# Mutating an antibody Fv against chorismate mutase

The starting design is an antibody Fv that sets its heavy chain (HC) and light chain (LC) loops against a chorismate mutase from Rhodospirillaceae. Every structure and binding outcome here comes from computation, not experiment.

Target sequence: MTRPNTVSSYPAAKTARRCADMSEIRTEIDRLDRLIVPLLAERLNYVGQAAAYKPNRAEVVVHWRIEDVVTKVRALAVTENADPDTVERIYRGLIDASIAWEGRNYDRTRNDHR

Starting design: VH: QVQLQESGPGLVKPSETLSLTCTVSGGSISSEDYGWGWIRQPPGKGLEWIGSIYHGGRTFYNPSLKSRVTISVDTSKNQFSLKMNSMTAADTAVYYCARLDFVPSDSYPFYASEYFDYWGQGTLVTVSS VL: QSALTQPPSVSGAPGQRVAISCTGSSAIFEVISSFHWYQQLPRTAPKLLIYGNNKRPSGVPDRFSGSQSGTSASLVITGLQPEDEADYFCQSDYISYSPYVFGTGTKVTVL

Predicted starting complex, target first:
Amino acid sequence: MTRPNTVSSYPAAKTARRCADMSEIRTEIDRLDRLIVPLLAERLNYVGQAAAYKPNRAEVVVHWRIEDVVTKVRALAVTENADPDTVERIYRGLIDASIAWEGRNYDRTRNDHR
Amino acid sequence: QVQLQESGPGLVKPSETLSLTCTVSGGSISSEDYGWGWIRQPPGKGLEWIGSIYHGGRTFYNPSLKSRVTISVDTSKNQFSLKMNSMTAADTAVYYCARLDFVPSDSYPFYASEYFDYWGQGTLVTVSS
Amino acid sequence: QSALTQPPSVSGAPGQRVAISCTGSSAIFEVISSFHWYQQLPRTAPKLLIYGNNKRPSGVPDRFSGSQSGTSASLVITGLQPEDEADYFCQSDYISYSPYVFGTGTKVTVL
Repeated sequence: MTRPNTVSSYPAAKTARRCADMSEIRTEIDRLDRLIVPLLAERLNYVGQAAAYKPNRAEVVVHWRIEDVVTKVRALAVTENADPDTVERIYRGLIDASIAWEGRNYDRTRNDHR
Repeated sequence: QVQLQESGPGLVKPSETLSLTCTVSGGSISSEDYGWGWIRQPPGKGLEWIGSIYHGGRTFYNPSLKSRVTISVDTSKNQFSLKMNSMTAADTAVYYCARLDFVPSDSYPFYASEYFDYWGQGTLVTVSS
Repeated sequence: QSALTQPPSVSGAPGQRVAISCTGSSAIFEVISSFHWYQQLPRTAPKLLIYGNNKRPSGVPDRFSGSQSGTSASLVITGLQPEDEADYFCQSDYISYSPYVFGTGTKVTVL
């Protein structure tokens, strides 16, 4: 928690409600985690499926394409009344973990065919 | 063979804007296969990437410099340019332009590993105090 | 934040083998791409020496070789020649993050 002078300089998120105590806050976060984790699992499955393919030059992700994804995510954050810097930081971590996962799956698939 | 040549002033006053141009010959700046970058080297020191521009005009900058850097392309002259605002003595360096190419990363073959295959000779820019 | 650390200098006699390490570190990101190497002769522009860890552009002698292990890379010069006296820089990038990172540089001295 770096600078909690106010709760946030951004408008409240579109779907969030005001909680009365920490127990309600924990309940809402737990509910959201139950939604988020299945989406992450599905996303990782698609990333992992790429391991079965040998990319050619046209299919290799050049760095600017990752920056385009980040640009889109920042725009979505603004639309959802969330801090785009915070959402970007989370999403870059997700991308890093997803690429590491993809690389491990690629190694297994390559070794299985060798 | 692709060749790159920097041009622009060698002396810039503090707080002024640096403007450099790189002329590309032996290849097209419009190629979809390559990007184009600026790198600098303070005298006696290491290399620092400033920014790059790709096909379609997409630009990406070093976060430490992003607020004061603009890279652009003039396809009619086969050139790309660097503008850097608010120059200080710390910006005194040799400025290089270079072509950006890529290969699949060995460990992550779906993702590019990007490098600079042809460099200009460099131009010294001194910021006088 | 992200850095590529090289030894400041290495030296060897003509004909000897020298190795230059390049070690990446990041507090946040683990995914680093392949490594590239540049030779900078005195008062000249950098020149691509090795790309994609171990590939040599046309005109680079086979006494130059490179490799990657995890977030570290190595440039090896065998049969060291007097003309190999130069500064050597590695370069890579963290795939999920923006900037290309150059190593701190290594001066090779031929004794």

Residues are numbered sequentially along each chain, not by an antibody scheme. Those marked HC or LC belong to the binder, and all others to the target.

CDR-H3 covers the target's loop residues Y53, P55 and V60 to V62, and reaches the helix bearing I99 and E102. CDR-H2 meets target W64, E67 and D68, while the LC loops lie against H63 and the helical stretch from R92 to A100. Each trial is compared with the parent sequence, the best design up to that point.

## Trial 1: HC R58→K, F60→L and D101→W

With HC R58→K, F60→L and D101→W in place, the target is predicted to be engaged better than by the starting design. In CDR-H2, HC L60 touches target H63 and W64 as well as E67, while HC K58 stays on W64 but loses the salt bridge to D68. In CDR-H3, HC W101 trades a salt bridge with target R57 for packing against it, and HC D33 loses its bonds to R57 too.

Added packing may outweigh the lost charge pairs, though no single mutation can take the credit. This variant becomes the parent sequence.

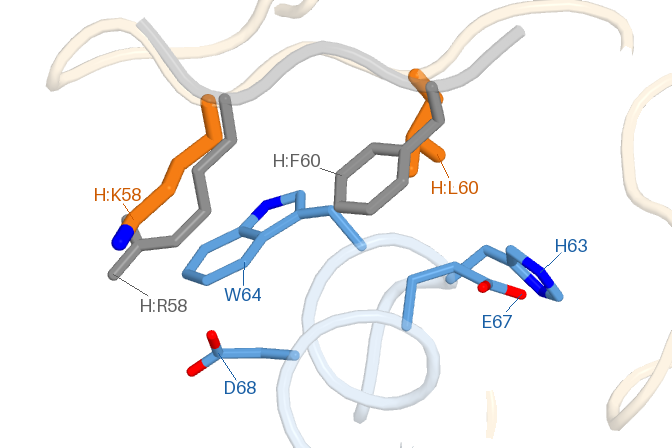
HC F60→L and R58→K beside target H63, W64, E67 and D68, with old side chains gray, new ones orange and target residues blue. The close-ups each come from a single predicted structure, whose polar contacts are dashed; a bond that most other predictions lack is treated as absent in the text.

## Trial 2: HC F102→Y, P109→G and F110→G

The interaction made by the HC F102→Y, P109→G and F110→G variant is predicted to lose a great deal of strength. HC Y102 keeps the phenylalanine's contacts. The glycines, however, give up the packing of HC P109 on target P55 and Y106, and of HC F110 on A50, Y53 and P55. The backbone hydrogen bond to target V61 survives, so lost nonpolar contact and a floppier CDR-H3 are plausible causes. The parent sequence stays.

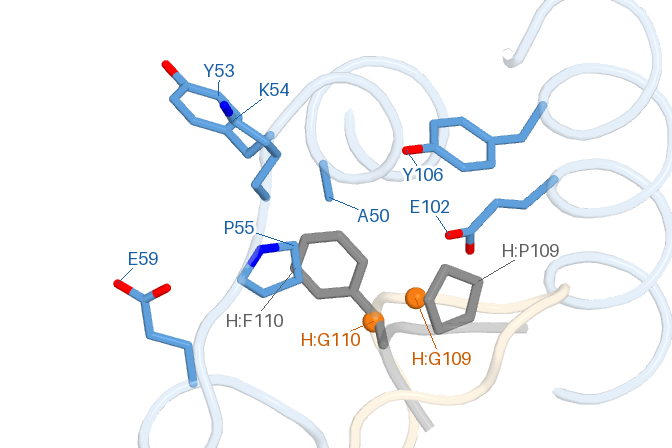
HC F110→G and P109→G near target A50, Y53, P55 and Y106.

## Trial 3: HC K58→R and S107→N, LC S96→A

With HC K58→R, HC S107→N and LC S96→A, the modelled complex seems more tightly bound. HC R58 restores the salt bridge to target D68. HC N107, like the serine, only grazes target G103 and Y106. In CDR-L3, LC A96 keeps the backbone hydrogen bond to target R92 and the packing on I95 and D96, so a hydroxyl seems unnecessary there.

The salt bridge is the visible gain, but it is not tested alone. All three mutations carry forward into the new parent sequence.

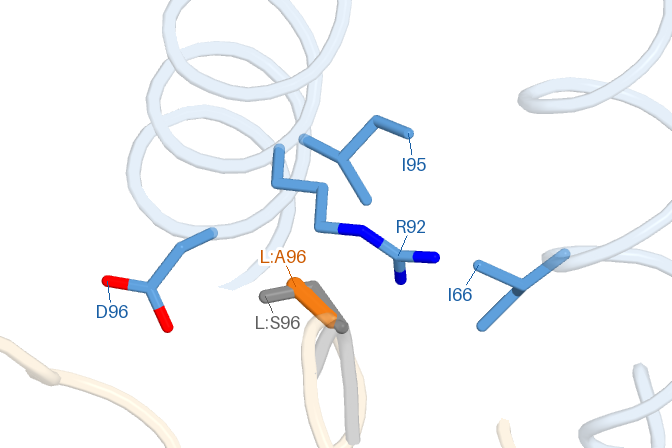
LC S96→A with target I66, R92, I95 and D96.

## Trial 4: HC P109→V, LC V31→P and P99→E

As for HC P109→V, LC V31→P and LC P99→E, the binder is predicted to end up binding worse. HC V109 preserves the proline's contacts. In CDR-L1, LC P31 still packs on the helix, but proline has no amide hydrogen, and the backbone bond to target D96 disappears. LC E99 mostly lets go of target H63. New contacts elsewhere with H63 and W64 apparently do not compensate, and the mutations are dropped.

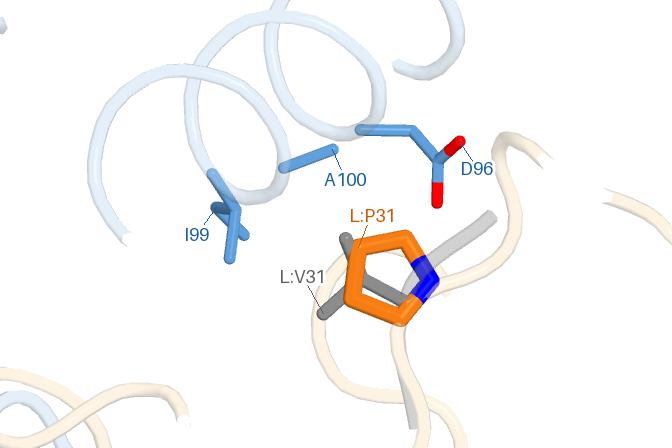
LC V31→P against target D96, I99 and A100.

## Trial 5: HC F102→D, LC E30→H and I95→L

With HC F102→D, LC E30→H and LC I95→L in place, the model engages the target less well than the parent sequence does. HC D102 gains a salt bridge to target R57 but gives up the ring's packing on R57, V60 and V62, and a carboxylate is a poor partner for valines. LC H30 removes a like-charge pairing with target D96 but leaves A100, and LC L95 loses the backbone hydrogen bond to H63. Better charge matching does not rescue this set, which is discarded.

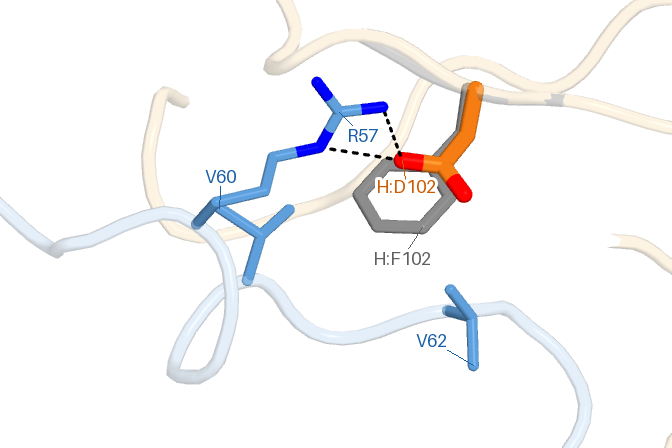
HC F102→D beside target R57, V60 and V62.

## Trial 6: HC N107→L and Y108→F, LC F29→K

The interaction made by the HC N107→L, HC Y108→F and LC F29→K variant keeps about the same predicted strength. HC F108 rests on target I99 and G103 as the tyrosine does, suggesting the hydroxyl adds little. The other two positions hardly reach the target before or after. LC E30 and V31 lose some contact with target D96, at no evident net cost. The parent sequence is retained.

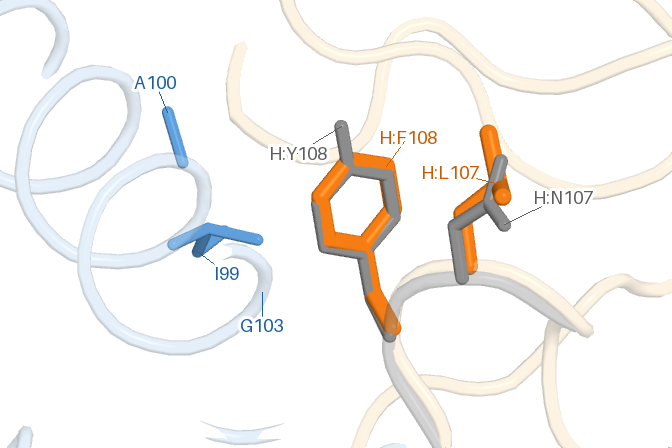
HC Y108→F and N107→L near target I99, A100 and G103.

## Trial 7: HC L60→K and Y111→W, LC P99→V

With HC L60→K, HC Y111→W and LC P99→V, the complex is predicted to be far more loosely bound, and it cannot be modelled reliably enough to read new contacts. In the parent sequence, HC Y111 packs on target V61 and I99 and hydrogen-bonds to E102. Tryptophan lacks that hydroxyl and may be too bulky. Lysine also puts a charge where HC L60 lies on target W64 and E67, and the proline on H63 is gone. The cause remains uncertain, and nothing is kept.

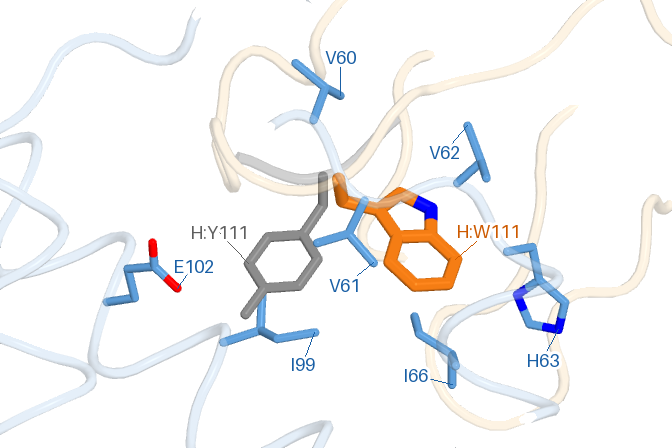
HC Y111→W, with the variant laid onto the earlier design's pose, among target V61, I99 and E102.

## Trial 8: HC D106→Y, LC I95→P and Y97→T

As for HC D106→Y, LC I95→P and LC Y97→T, the binder ends up with weaker predicted binding. HC position 106 stays peripheral, so CDR-L3 is the likelier source. LC P95 still touches target I99 but loses the backbone bond to H63. The short LC T97 reproduces neither the tyrosine's packing on target R92 and D96 nor its hydrogen bond to the G93 backbone. The parent sequence stands.

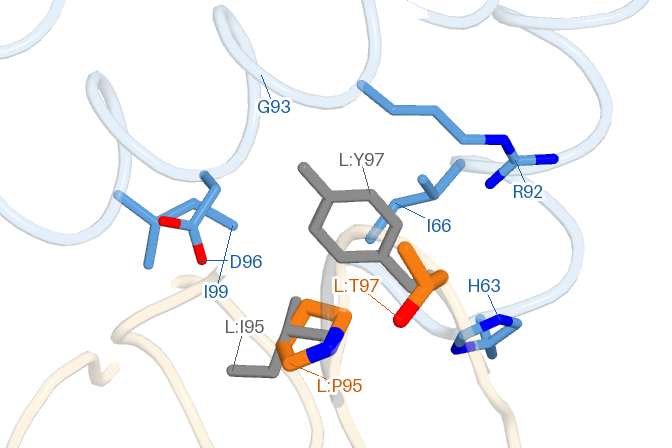
LC Y97→T and I95→P with target H63, R92, G93, D96 and I99.

## Trial 9: HC R58→M, LC F29→R and P99→H

With HC R58→M, LC F29→R and LC P99→H in place, the target is predicted to be engaged about as well as before. HC M58 keeps packing on target W64 without the D68 salt bridge, so that bridge appears dispensable here. LC R29 remains marginal. LC H99 leaves target H63, but LC D93 and HC E114 gain contact there, perhaps offsetting the loss. The variant is not adopted.

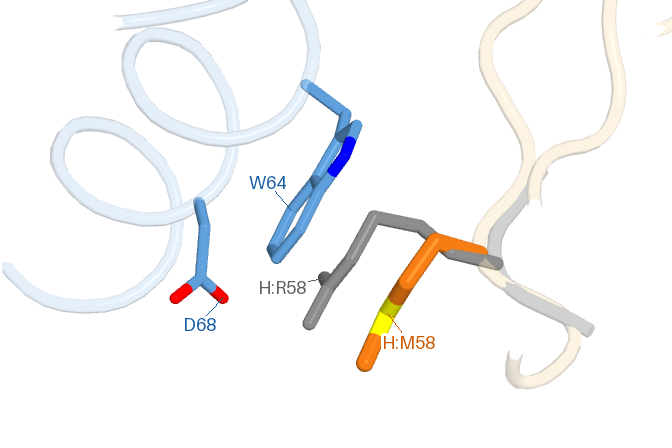
HC R58→M next to target W64 and D68.

## Trial 10: HC R58→G and P109→T, LC Y97→D

The interaction made by the HC R58→G, HC P109→T and LC Y97→D variant weakens sharply in the prediction. Unlike lysine or methionine, HC G58 loses target W64 as well as D68. HC T109 holds target P55 but not Y106. LC D97 forfeits the tyrosine's contacts and brings an acid toward a helix that already carries D96. Losses at three separate patches probably add up, and the set is rejected.

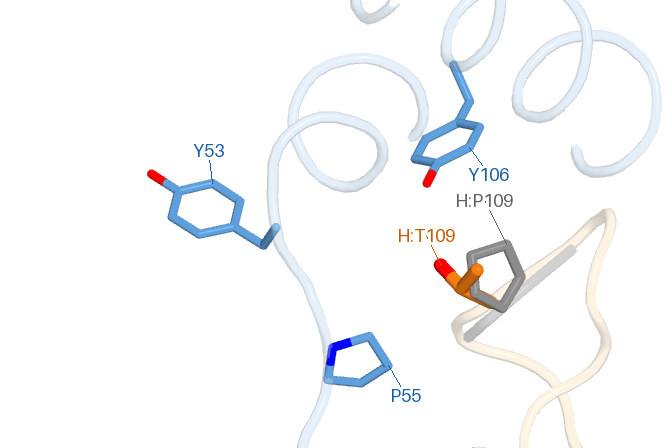
HC P109→T near target Y53, P55 and Y106.

## Trial 11: HC Y108→I, LC F29→Y and E30→L

With HC Y108→I, LC F29→Y and LC E30→L, the modelled complex seems about as tightly bound. HC I108 keeps target I99 but not G103, suggesting that an aliphatic side chain can serve. LC L30 sheds both the backbone bond and the charge repulsion with target D96, while LC Y29 takes over its contact with A100. These changes may cancel, and the parent sequence is unchanged.

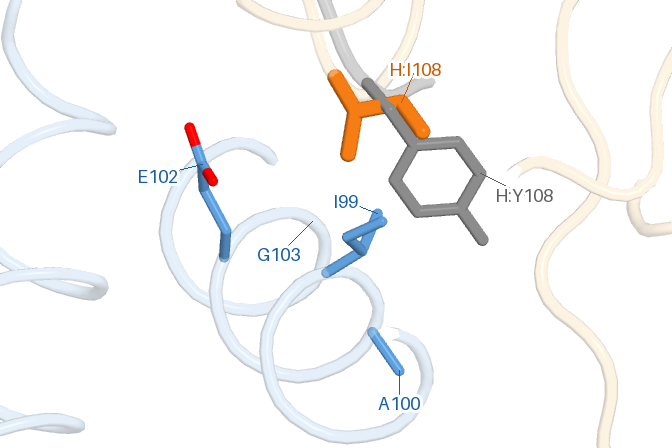
HC Y108→I with target I99, A100, E102 and G103.

## Trial 12: HC P109→Y, LC V31→I and I95→L

As for HC P109→Y, LC V31→I and LC I95→L, the binder is expected to bind worse. HC Y109 adds target K54 to the proline's contacts, and LC I31 keeps all those of the valine. The visible loss is again the backbone bond from LC position 95 to target H63. Removing the proline may also loosen CDR-H3, which contacts alone would not reveal. None of these carries forward.

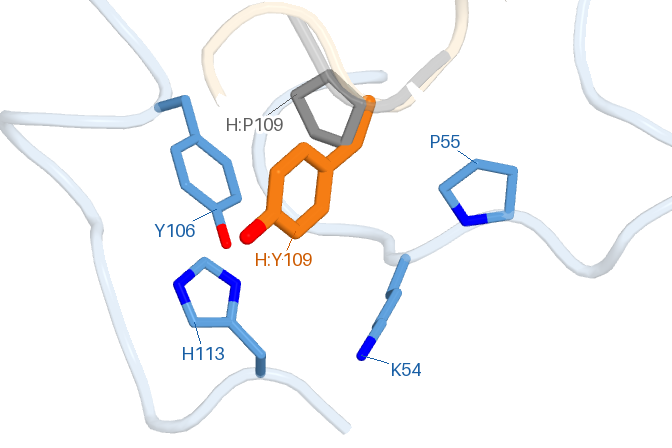
HC P109→Y beside target K54, P55 and Y106.

## Trial 13: HC Y54→W, L60→A and E114→D

With HC Y54→W, L60→A and E114→D in place, predicted engagement of the target falls below that of the parent sequence. HC W54 still packs on target W64, but HC A60 no longer reaches W64 or E67. HC D114, a carbon shorter than glutamate, loses the hydrogen bond to the target H63 backbone, and LC I95 loses its bond to H63 too. Reach seems to matter here, and the mutations are set aside.

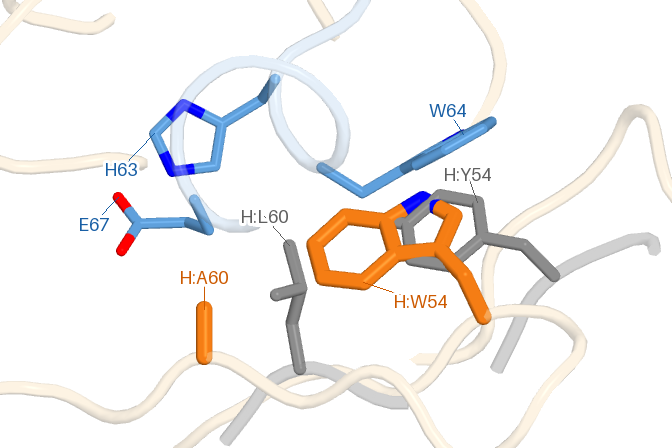
HC L60→A and Y54→W near target H63, W64 and E67.

## Trial 14: HC Y54→F, P109→G and F110→G

The interaction made by the HC Y54→F, P109→G and F110→G variant loses computed strength. HC F54 maintains the contact with target W64, while the glycines again uncover A50, Y53 and Y106 and scarcely touch P55. The drop is smaller than in trial 2, but its recurrence with different accompanying mutations points to the glycine pair. The parent sequence remains.

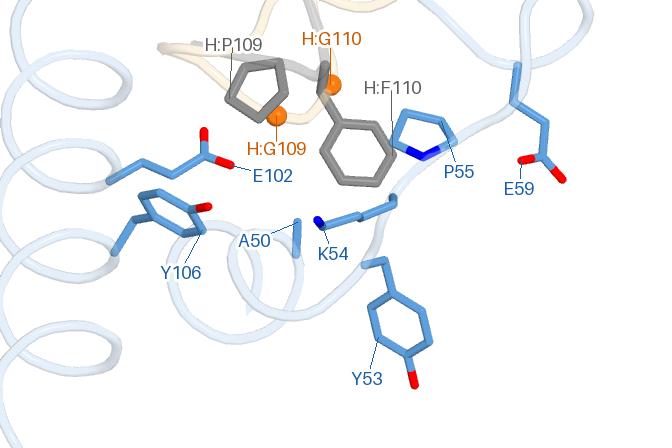
HC F110→G and P109→G with target A50, Y53, P55 and Y106.

## Trial 15: HC G56→K and L60→F, LC P99→T

With HC G56→K, HC L60→F and LC P99→T, the predicted complex seems just as tightly bound. HC position 56 makes no lasting contact either way. HC F60 keeps target E67 and exchanges W64 for H63, so leucine may hold little advantage over the original phenylalanine. LC T99 only brushes target H63, where LC D93 and HC E114 again gain contact. The parent sequence is kept.

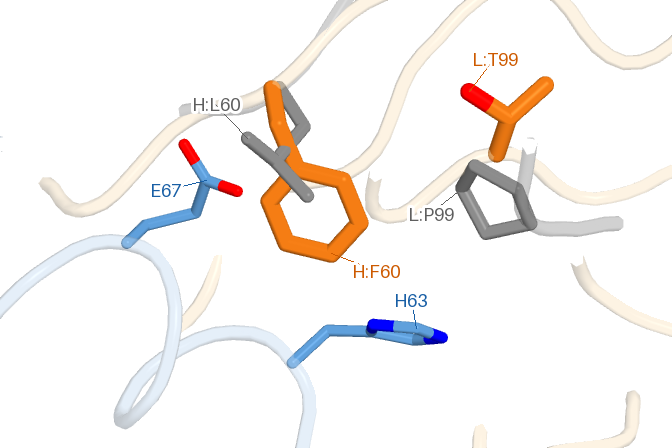
HC L60→F and LC P99→T beside target H63 and E67, with the old binder laid onto the new pose.

## What this target wants from a binder

The best design comes from trial 3 and carries HC F60→L, D101→W and S107→N with LC S96→A. It is predicted to bind better than the starting design, through a confidently modelled interface.

Final design: VH: QVQLQESGPGLVKPSETLSLTCTVSGGSISSEDYGWGWIRQPPGKGLEWIGSIYHGGRTLYNPSLKSRVTISVDTSKNQFSLKMNSMTAADTAVYYCARLWFVPSDNYPFYASEYFDYWGQGTLVTVSS VL: QSALTQPPSVSGAPGQRVAISCTGSSAIFEVISSFHWYQQLPRTAPKLLIYGNNKRPSGVPDRFSGSQSGTSASLVITGLQPEDEADYFCQSDYIAYSPYVFGTGTKVTVL

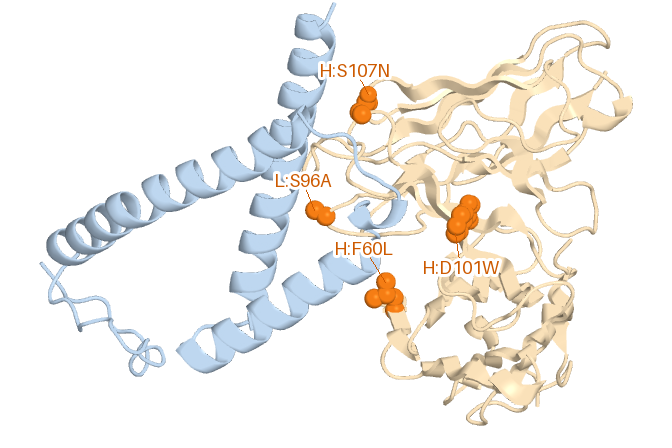
The whole final complex, with the target pale blue, the binder pale orange and side chains that differ from the start as orange spheres.

Since mutations come in groups, these preferences are inferences. In CDR-H3, the predictions favor nonpolar cover: aromatics at HC 101 and 102 around target R57, V60 and V62, and HC P109 and F110 over Y53, P55 and Y106. They also favor keeping HC Y111 for target E102 and the full length of HC E114 for H63.

Around target W64, they favor an aromatic at HC 54, a long side chain at HC 58 (arginine also reaches D68), and leucine or phenylalanine at HC 60. On the LC, they favor V31 and I95 with their backbone bonds to target D96 and H63 intact, and tyrosine at 97 against the helix.

HC 56 and 107 and LC 29 appear tolerant, as does HC 108 among hydrophobic residues. The predictions argue against shrinking packed side chains to glycine or alanine, putting proline where the backbone hydrogen-bonds, and replacing a well-seated ring with an acid.